# Mutating a nanobody against a HicA-family toxin

This site asks a binder to handle several kinds of chemistry at once: a basic loop, exposed strand backbone, a hydrophobic patch, and a helical surface with both acidic and basic side chains. It belongs to a HicA-family addiction module toxin from Candidatus Lloydbacteria, and the sequence may cover just one domain.

Target: MGEGYRRKINNCTPANVLSMFDRLGGFSTKECRRHTKVTHDKTSSATLVPRHSKINRHLLRDIIEDYLVAKLGFDEEEVYKNLKC

Starting nanobody: QVQLQESGGGLVQAGDSLRLSCAASGRTSSFATMGWFRQAPGKEREFVAASSGNTYYADSVKGRFTISRNNAKNTVYLQMNSLKPEDTAVYYCVALLLDLPLEELDPFMYFYWGQGTQVTVSS

The two are predicted to dock like this:
Amino acid sequence: MGEGYRRKINNCTPANVLSMFDRLGGFSTKECRRHTKVTHDKTSSATLVPRHSKINRHLLRDIIEDYLVAKLGFDEEEVYKNLKC
Amino acid sequence: QVQLQESGGGLVQAGDSLRLSCAASGRTSSFATMGWFRQAPGKEREFVAASSGNTYYADSVKGRFTISRNNAKNTVYLQMNSLKPEDTAVYYCVALLLDLPLEELDPFMYFYWGQGTQVTVSS
Repeated sequence: MGEGYRRKINNCTPANVLSMFDRLGGFSTKECRRHTKVTHDKTSSATLVPRHSKINRHLLRDIIEDYLVAKLGFDEEEVYKNLKC
Repeated sequence: QVQLQESGGGLVQAGDSLRLSCAASGRTSSFATMGWFRQAPGKEREFVAASSGNTYYADSVKGRFTISRNNAKNTVYLQMNSLKPEDTAVYYCVALLLDLPLEELDPFMYFYWGQGTQVTVSS
């Protein structure tokens, strides 16, 4: 992740991250005990967003760079534009 | 970039033991969950064992397989005793930052995955 995105991923809430998935589109959610399961509708590949407390920046970076961009093929700049923390 | 490297696979006879290892690199943070899935030819990937907040085993391996970790080395181990031909599969190491309960340990969950190590148990 480039230097310009570091501040964006600090202090994100679960709601901020779930809203990002909603803005990107193509995802379904299911609330579980500790996490919300976010499933990519076309591939069935899923990730988890913790339900409570600020999101760990390393986890959020993994979700964006490794899941959304590398695995699912989203454009990195577009993903970060939709992340509003 | 996170990389997982499995080792310890091979060809053995029924009743033998093997010990698998998986070392994680490319991250300074430790993983809350590390574990193992396997895939037999023509079958879907299935859960084997995981070490997270708790330790979990698939019913088919309970009492025969033991998972353990060395967090200082970012390494997880699978001791496989009393191997059966049915244990023949490619064994994949997995890791994730989140501490996962058993119901979230499924093959559609996005983990970091190793490349796999072949275990073949002849009768």

Every structure and binding outcome here is computed, and none is measured. Numbering runs sequentially along each chain, without an antibody scheme. Each design mutates the reference, meaning the best nanobody so far, in its CDR3 loop.

## Design 1: tyrosine 110 to isoleucine

The binder's Tyr110 pairs backbones with target Ala46, hydrogen-bonds to the Asp66 backbone, and rests against Asp66, Tyr67 and Lys71. Relative to the reference, isoleucine makes the predicted interaction weaker. No reliable binding arrangement emerges, so the cause is uncertain.

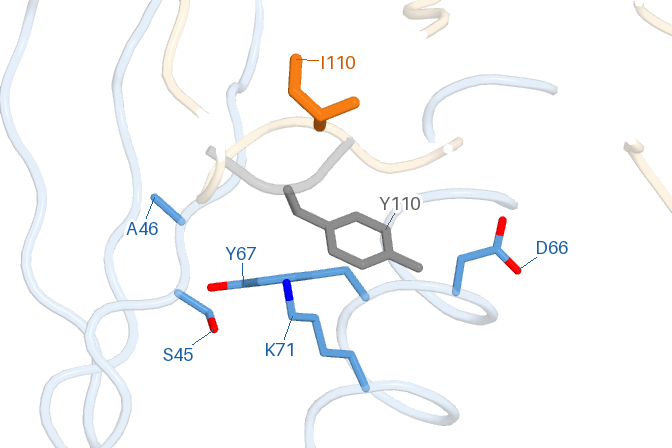
Tyrosine 110 (gray) to isoleucine (orange), with target Ala46, Asp66, Tyr67 and Lys71 (blue). In every panel, a dashed line is a polar contact in that particular model; only those that persist from model to model count as bonds in the text.

## Design 2: tyrosine 110 to leucine

Leucine replaces the same ring, which lies between the target's strand and helix. We'd expect binding to be weaker than the reference's. The complex is again poorly defined, leaving no contacts to interpret.

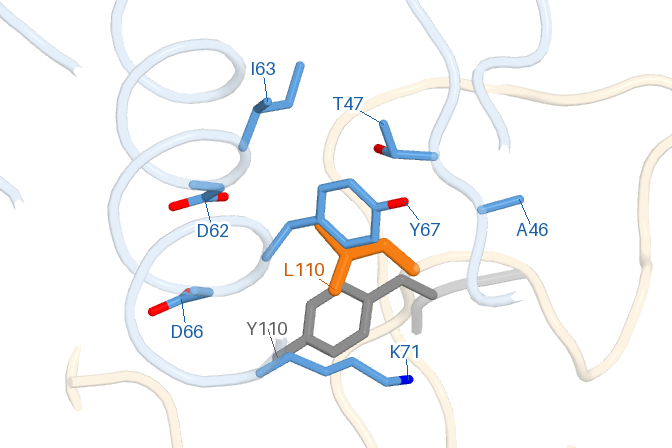
Tyrosine 110 to leucine, with target Ala46, Asp66, Tyr67 and Lys71.

## Design 3: methionine 109 to valine

The binder's Met109 touches target Ala46, Thr47 and Leu48. With the reference as the baseline, valine greatly raises predicted affinity, and this design becomes the reference. Val109 keeps only the Leu48 contact, so added packing is not the explanation. Its beta-branched shape may favor the extended backbone that its neighbors use to pair with Ala46.

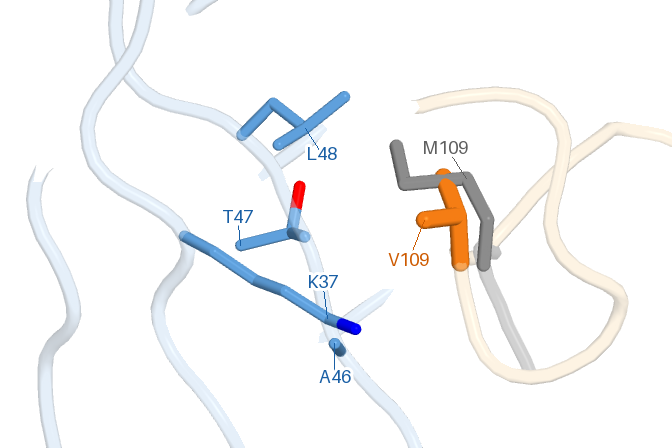
Methionine 109 to valine, with target Ala46, Thr47 and Leu48.

## Design 4: phenylalanine 111 to tyrosine

The binder's Phe111 has no persistent contact with the target. Adding a hydroxyl makes the modelled interaction neither stronger nor weaker, and phenylalanine stays. Tyr111 also remains unengaged. Binder Glu104 gains hydrogen bonds to the backbone of target Arg33 and Arg34, while binder Tyr110 loses its bond to Asp66.

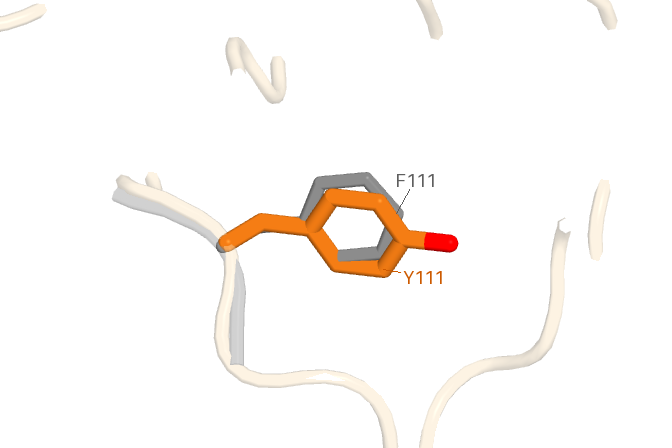
Phenylalanine 111 to tyrosine, with no target residue near enough to draw.

## Design 5: aspartate 106 to tryptophan

The binder's Asp106 forms a salt bridge with target Lys37. For the tryptophan variant, we'd expect much weaker binding than the reference's. The nanobody cannot be placed reliably, but lost charge pairing and added bulk are plausible causes.

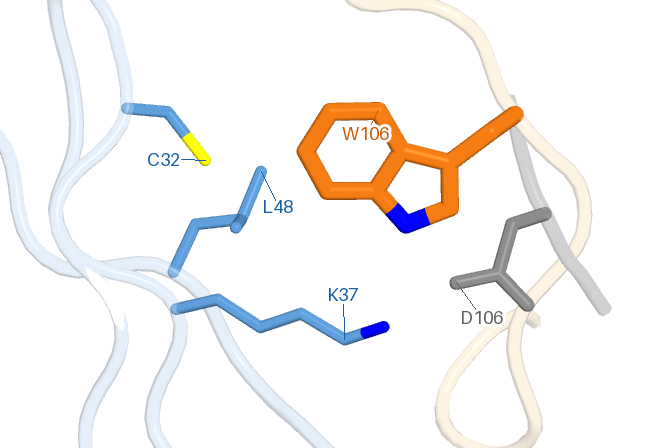
Aspartate 106 to tryptophan, with target Cys32, Lys37 and Leu48.

## Design 6: leucine 98 to valine

The binder's Leu98 nestles among target His35, Leu48, Pro50 and Leu59. Against the reference, valine sharply lowers computed affinity. It only grazes the last three and is probably too short to fill this patch. Binder Glu104 also loses its hold on target His35, and binder Tyr110 its hydrogen bond to Asp66.

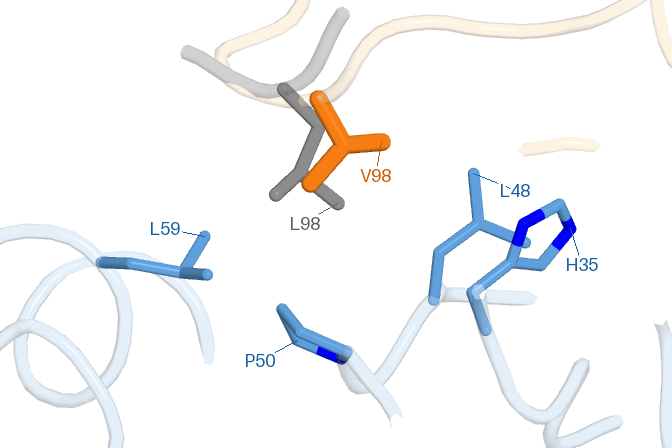
Leucine 98 to valine, with target His35, Leu48, Pro50 and Leu59.

## Design 7: tyrosine 110 to arginine

A flexible cation replaces the ring lying against target Asp66, Tyr67 and Lys71. Relative to the reference, this makes the predicted interaction far weaker. Arg110 retains that packing and the Ala46 pairing, and trades the hydrogen bond to Asp66 for a salt bridge with target Asp62. These contacts do not explain so large a loss.

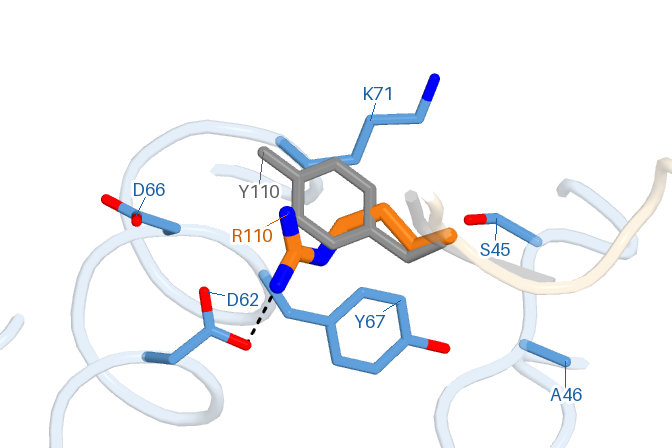
Tyrosine 110 to arginine, with target Asp62, Asp66, Tyr67 and Lys71.

## Design 8: tyrosine 110 to proline

This mutation alters both the side chain and the backbone that pairs with target Ala46. We'd expect binding to fall far below the reference's. No trustworthy complex results. Proline lacks an amide hydrogen and constrains the chain, which could disrupt the pairing.

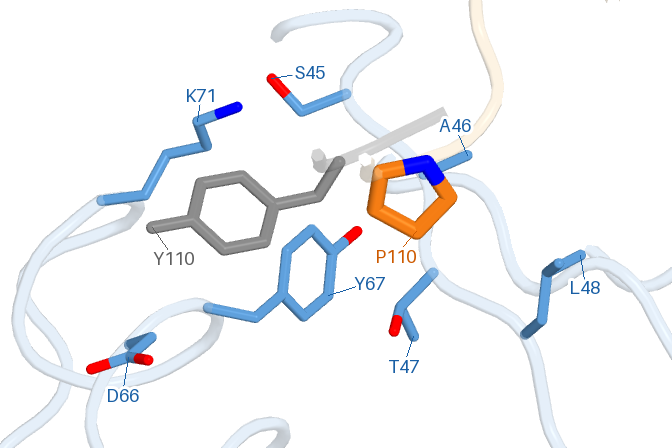
Tyrosine 110 to proline, with target Ala46, Asp66, Tyr67 and Lys71.

## Design 9: proline 101 to aspartate

The binder's Pro101 makes no lasting target contact. With the reference as the baseline, aspartate raises predicted affinity and is carried forward alongside Val109. Asp101 forms salt bridges with target Arg33 and Arg34. Matching this basic loop apparently outweighs losing binder Asp99's bridge to Arg34 and binder Leu100's packing against Leu48.

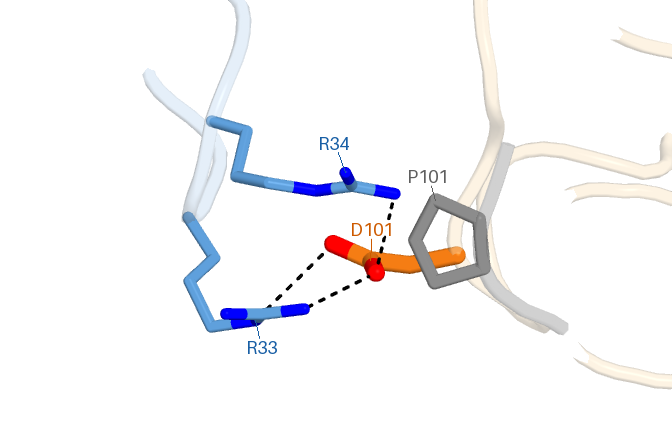
Proline 101 to aspartate, with target Arg33 and Arg34.

## Design 10: aspartate 106 to glutamate

The acid paired with target Lys37 grows by one methylene. The modelled interaction is about as strong as the reference's, so aspartate stays. Glu106 preserves the salt bridge, suggesting that charge matters more here than exact reach.

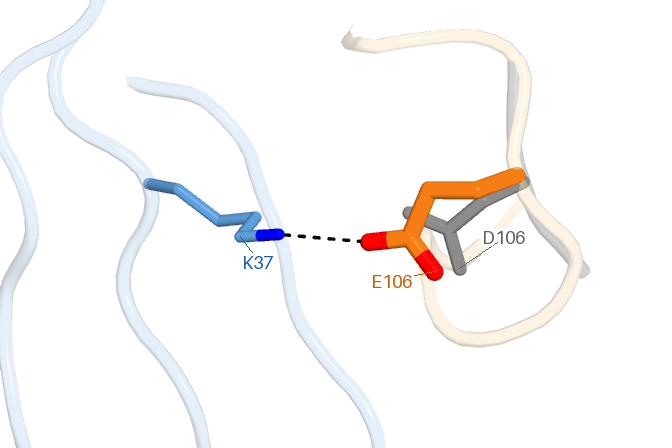
Aspartate 106 to glutamate, with target Lys37.

## Design 11: glutamate 104 to asparagine

The binder's Glu104 hydrogen-bonds to target His35 and lies against His35 and Leu48. For the asparagine variant, we'd expect far weaker binding than the reference's. Asn104 merely brushes target Cys32 and Leu48. It probably cannot reach His35, though lost charge near the basic loop may also matter.

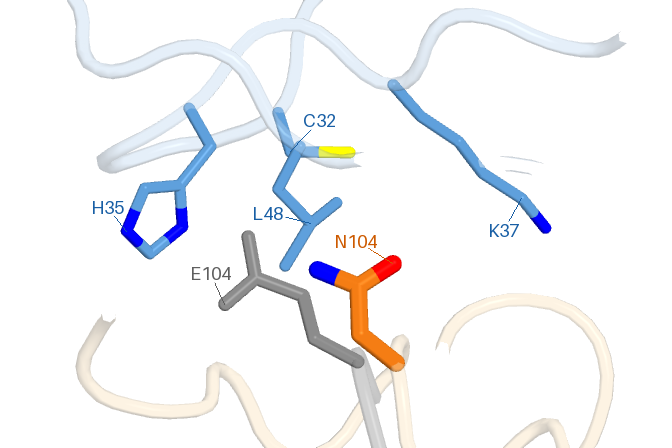
Glutamate 104 to asparagine, with target Cys32, His35 and Leu48.

## Design 12: phenylalanine 108 to methionine

The binder's Phe108 covers target Ser44 and pairs backbones with Ala46. Methionine keeps computed affinity near baseline and is not adopted. Both contacts persist, so neither seems to need an aromatic ring.

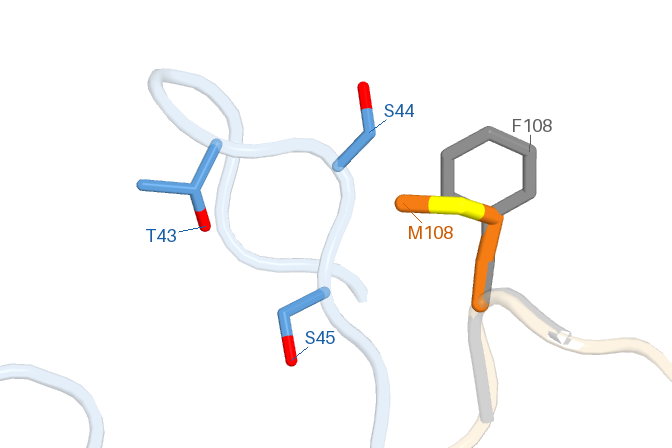
Phenylalanine 108 to methionine, with target Thr43, Ser44 and Ser45.

## Design 13: tyrosine 110 to arginine, with Asp101 present

In the current reference, Tyr110 still meets target Ala46, Asp66, Tyr67 and Lys71. Arginine makes the predicted interaction neither stronger nor weaker, and tyrosine stays. Arg110 leaves Asp66 but keeps the others, adding a hydrogen bond to target Thr47 and a salt bridge with Asp62. Binder Leu97 and Leu100 gain packing against target Asp62 and Leu48, respectively. These additions may compensate, but why the Asp101 background changes arginine's outcome is unclear.

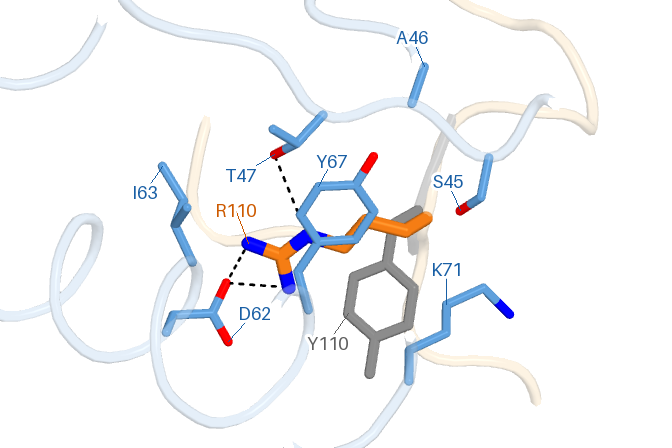
Tyrosine 110 to arginine, with target Ala46, Thr47, Asp62 and Tyr67.

## Design 14: tyrosine 110 to histidine

A smaller ring takes tyrosine's place against target Asp66, Tyr67 and Lys71. We'd expect binding on par with the reference, which stays unchanged. His110 keeps that packing and the Ala46 pairing without the hydrogen bond to Asp66, suggesting that bond is dispensable. Binder Leu98 also slips off target Pro50.

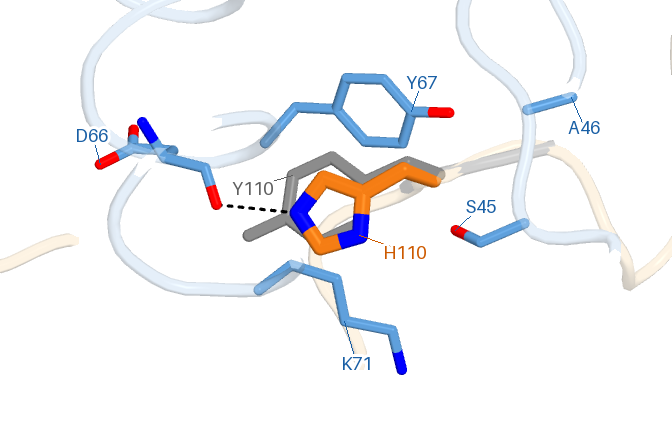
Tyrosine 110 to histidine, with target Ala46, Asp66, Tyr67 and Lys71.

## Design 15: leucine 100 to arginine

The binder's Leu100 only skims target Arg34, His35 and Leu48. Against the reference, arginine greatly lowers predicted affinity. Arg100 makes just a glancing contact with Arg34. Binder Asp101 gains packing there, while binder Glu104 comes away from Leu48. Repulsion from the target's basic loop is a likely cause.

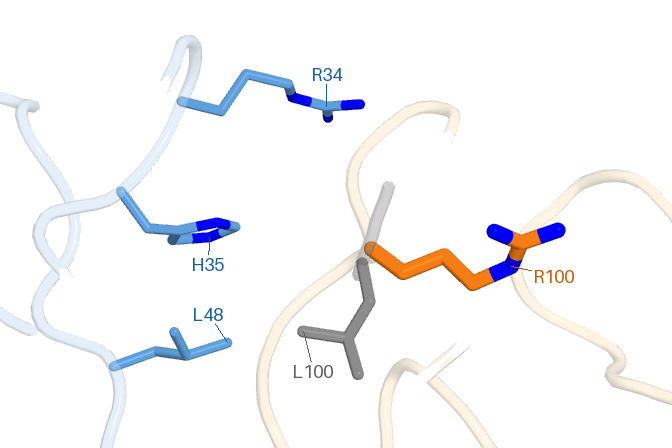
Leucine 100 to arginine, with target Arg34, His35 and Leu48.

## Design 16: tyrosine 110 to valine

Valine replaces the ring spanning target Asp66, Tyr67 and Lys71. Relative to the reference, it makes the modelled interaction weaker. Val110 still pairs with Ala46 but reaches only Tyr67 on the helix, and binder Val109 loses target Leu48. Reduced coverage probably accounts for the decline.

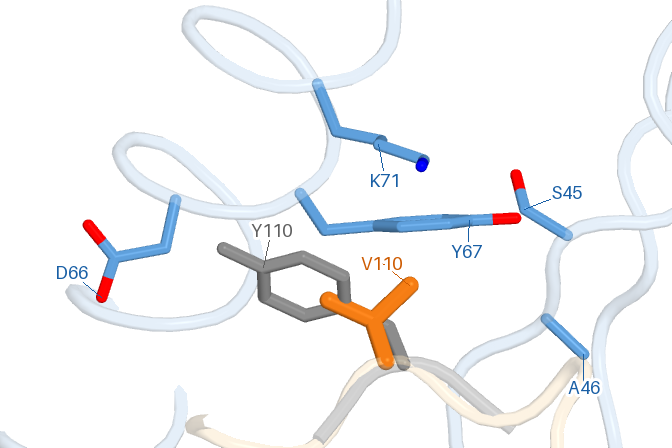
Tyrosine 110 to valine, with target Ala46, Asp66, Tyr67 and Lys71.

## Design 17: leucine 97 to isoleucine

The binder's Leu97 leans on target His58 and Leu59. For its isomer, we'd expect binding to match the reference's, so leucine stays. Ile97 keeps both contacts, suggesting some freedom in shape. Binder Asp99 gains a salt bridge and a backbone hydrogen bond with target Arg34, while binder Arg27 approaches the target's like-charged Arg61.

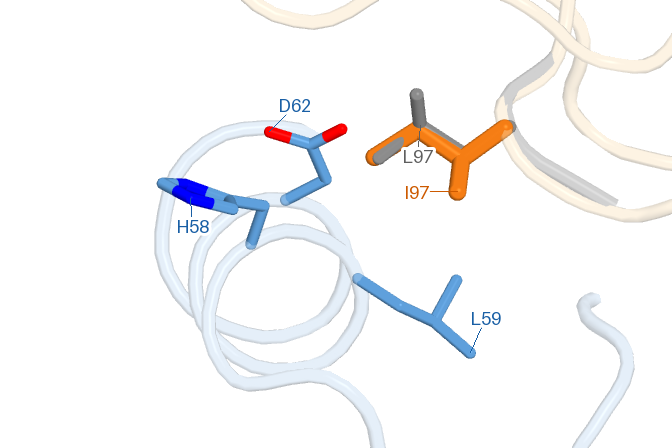
Leucine 97 to isoleucine, with target His58, Leu59 and Asp62.

## Design 18: leucine 98 to phenylalanine

The binder's Leu98 now sits against target Leu48, Pro50 and Leu59. With the reference as the baseline, phenylalanine steeply lowers computed affinity. The ring exchanges Pro50 for target His35, and binder Leu100 gains contact with Leu48. The contacts alone do not explain the drop, though a flat, bulky ring may fit this patch poorly.

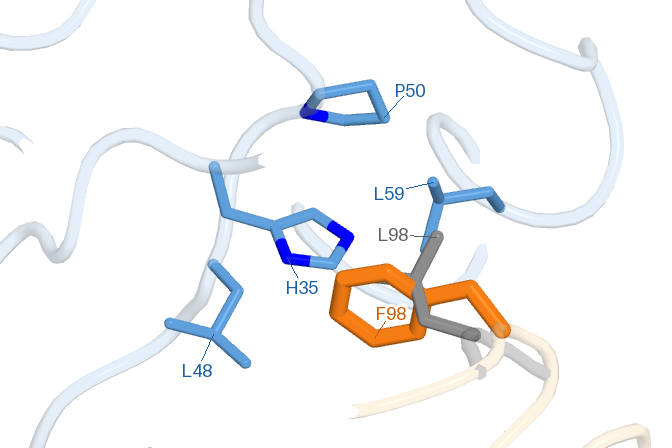
Leucine 98 to phenylalanine, with target His35, Leu48, Pro50 and Leu59.

## The final design and what the target wants

The best design overall is design 9, which combines methionine 109 to valine with proline 101 to aspartate. It is predicted to bind far more strongly than the starting nanobody, with a confidently modelled interface.

Final nanobody: QVQLQESGGGLVQAGDSLRLSCAASGRTSSFATMGWFRQAPGKEREFVAASSGNTYYADSVKGRFTISRNNAKNTVYLQMNSLKPEDTAVYYCVALLLDLDLEELDPFVYFYWGQGTQVTVSS

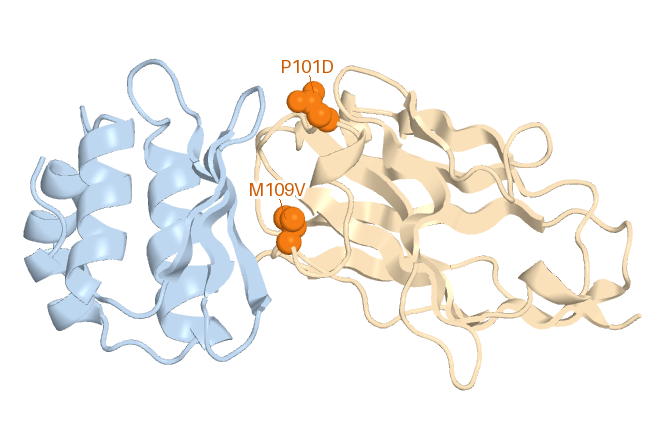
The final complex, with the target pale blue, the binder pale orange, and the mutated Val109 and Asp101 side chains as orange spheres.

The predictions favor acidic binder residues along the target's basic side: Asp101 for Arg33 and Arg34, Glu104 for His35, and either acid at 106 for Lys37. On the hydrophobic patch, they favor leucine at binder position 98 and valine at 109, while 97 accepts isoleucine and 108 accepts methionine.

Binder positions 108 and 110 supply the backbone pairing with target Ala46. Tyrosine is the most dependable choice at 110, with histidine comparable in the final background and arginine tolerated only with Asp101 present. Binder Arg27 and Tyr112 engage the target's helical acids, but their importance is untested.

The predictions argue against isoleucine, leucine, valine or proline at 110, valine or phenylalanine at 98, asparagine at 104, tryptophan at 106, and arginine at 100 beside the target's basic loop.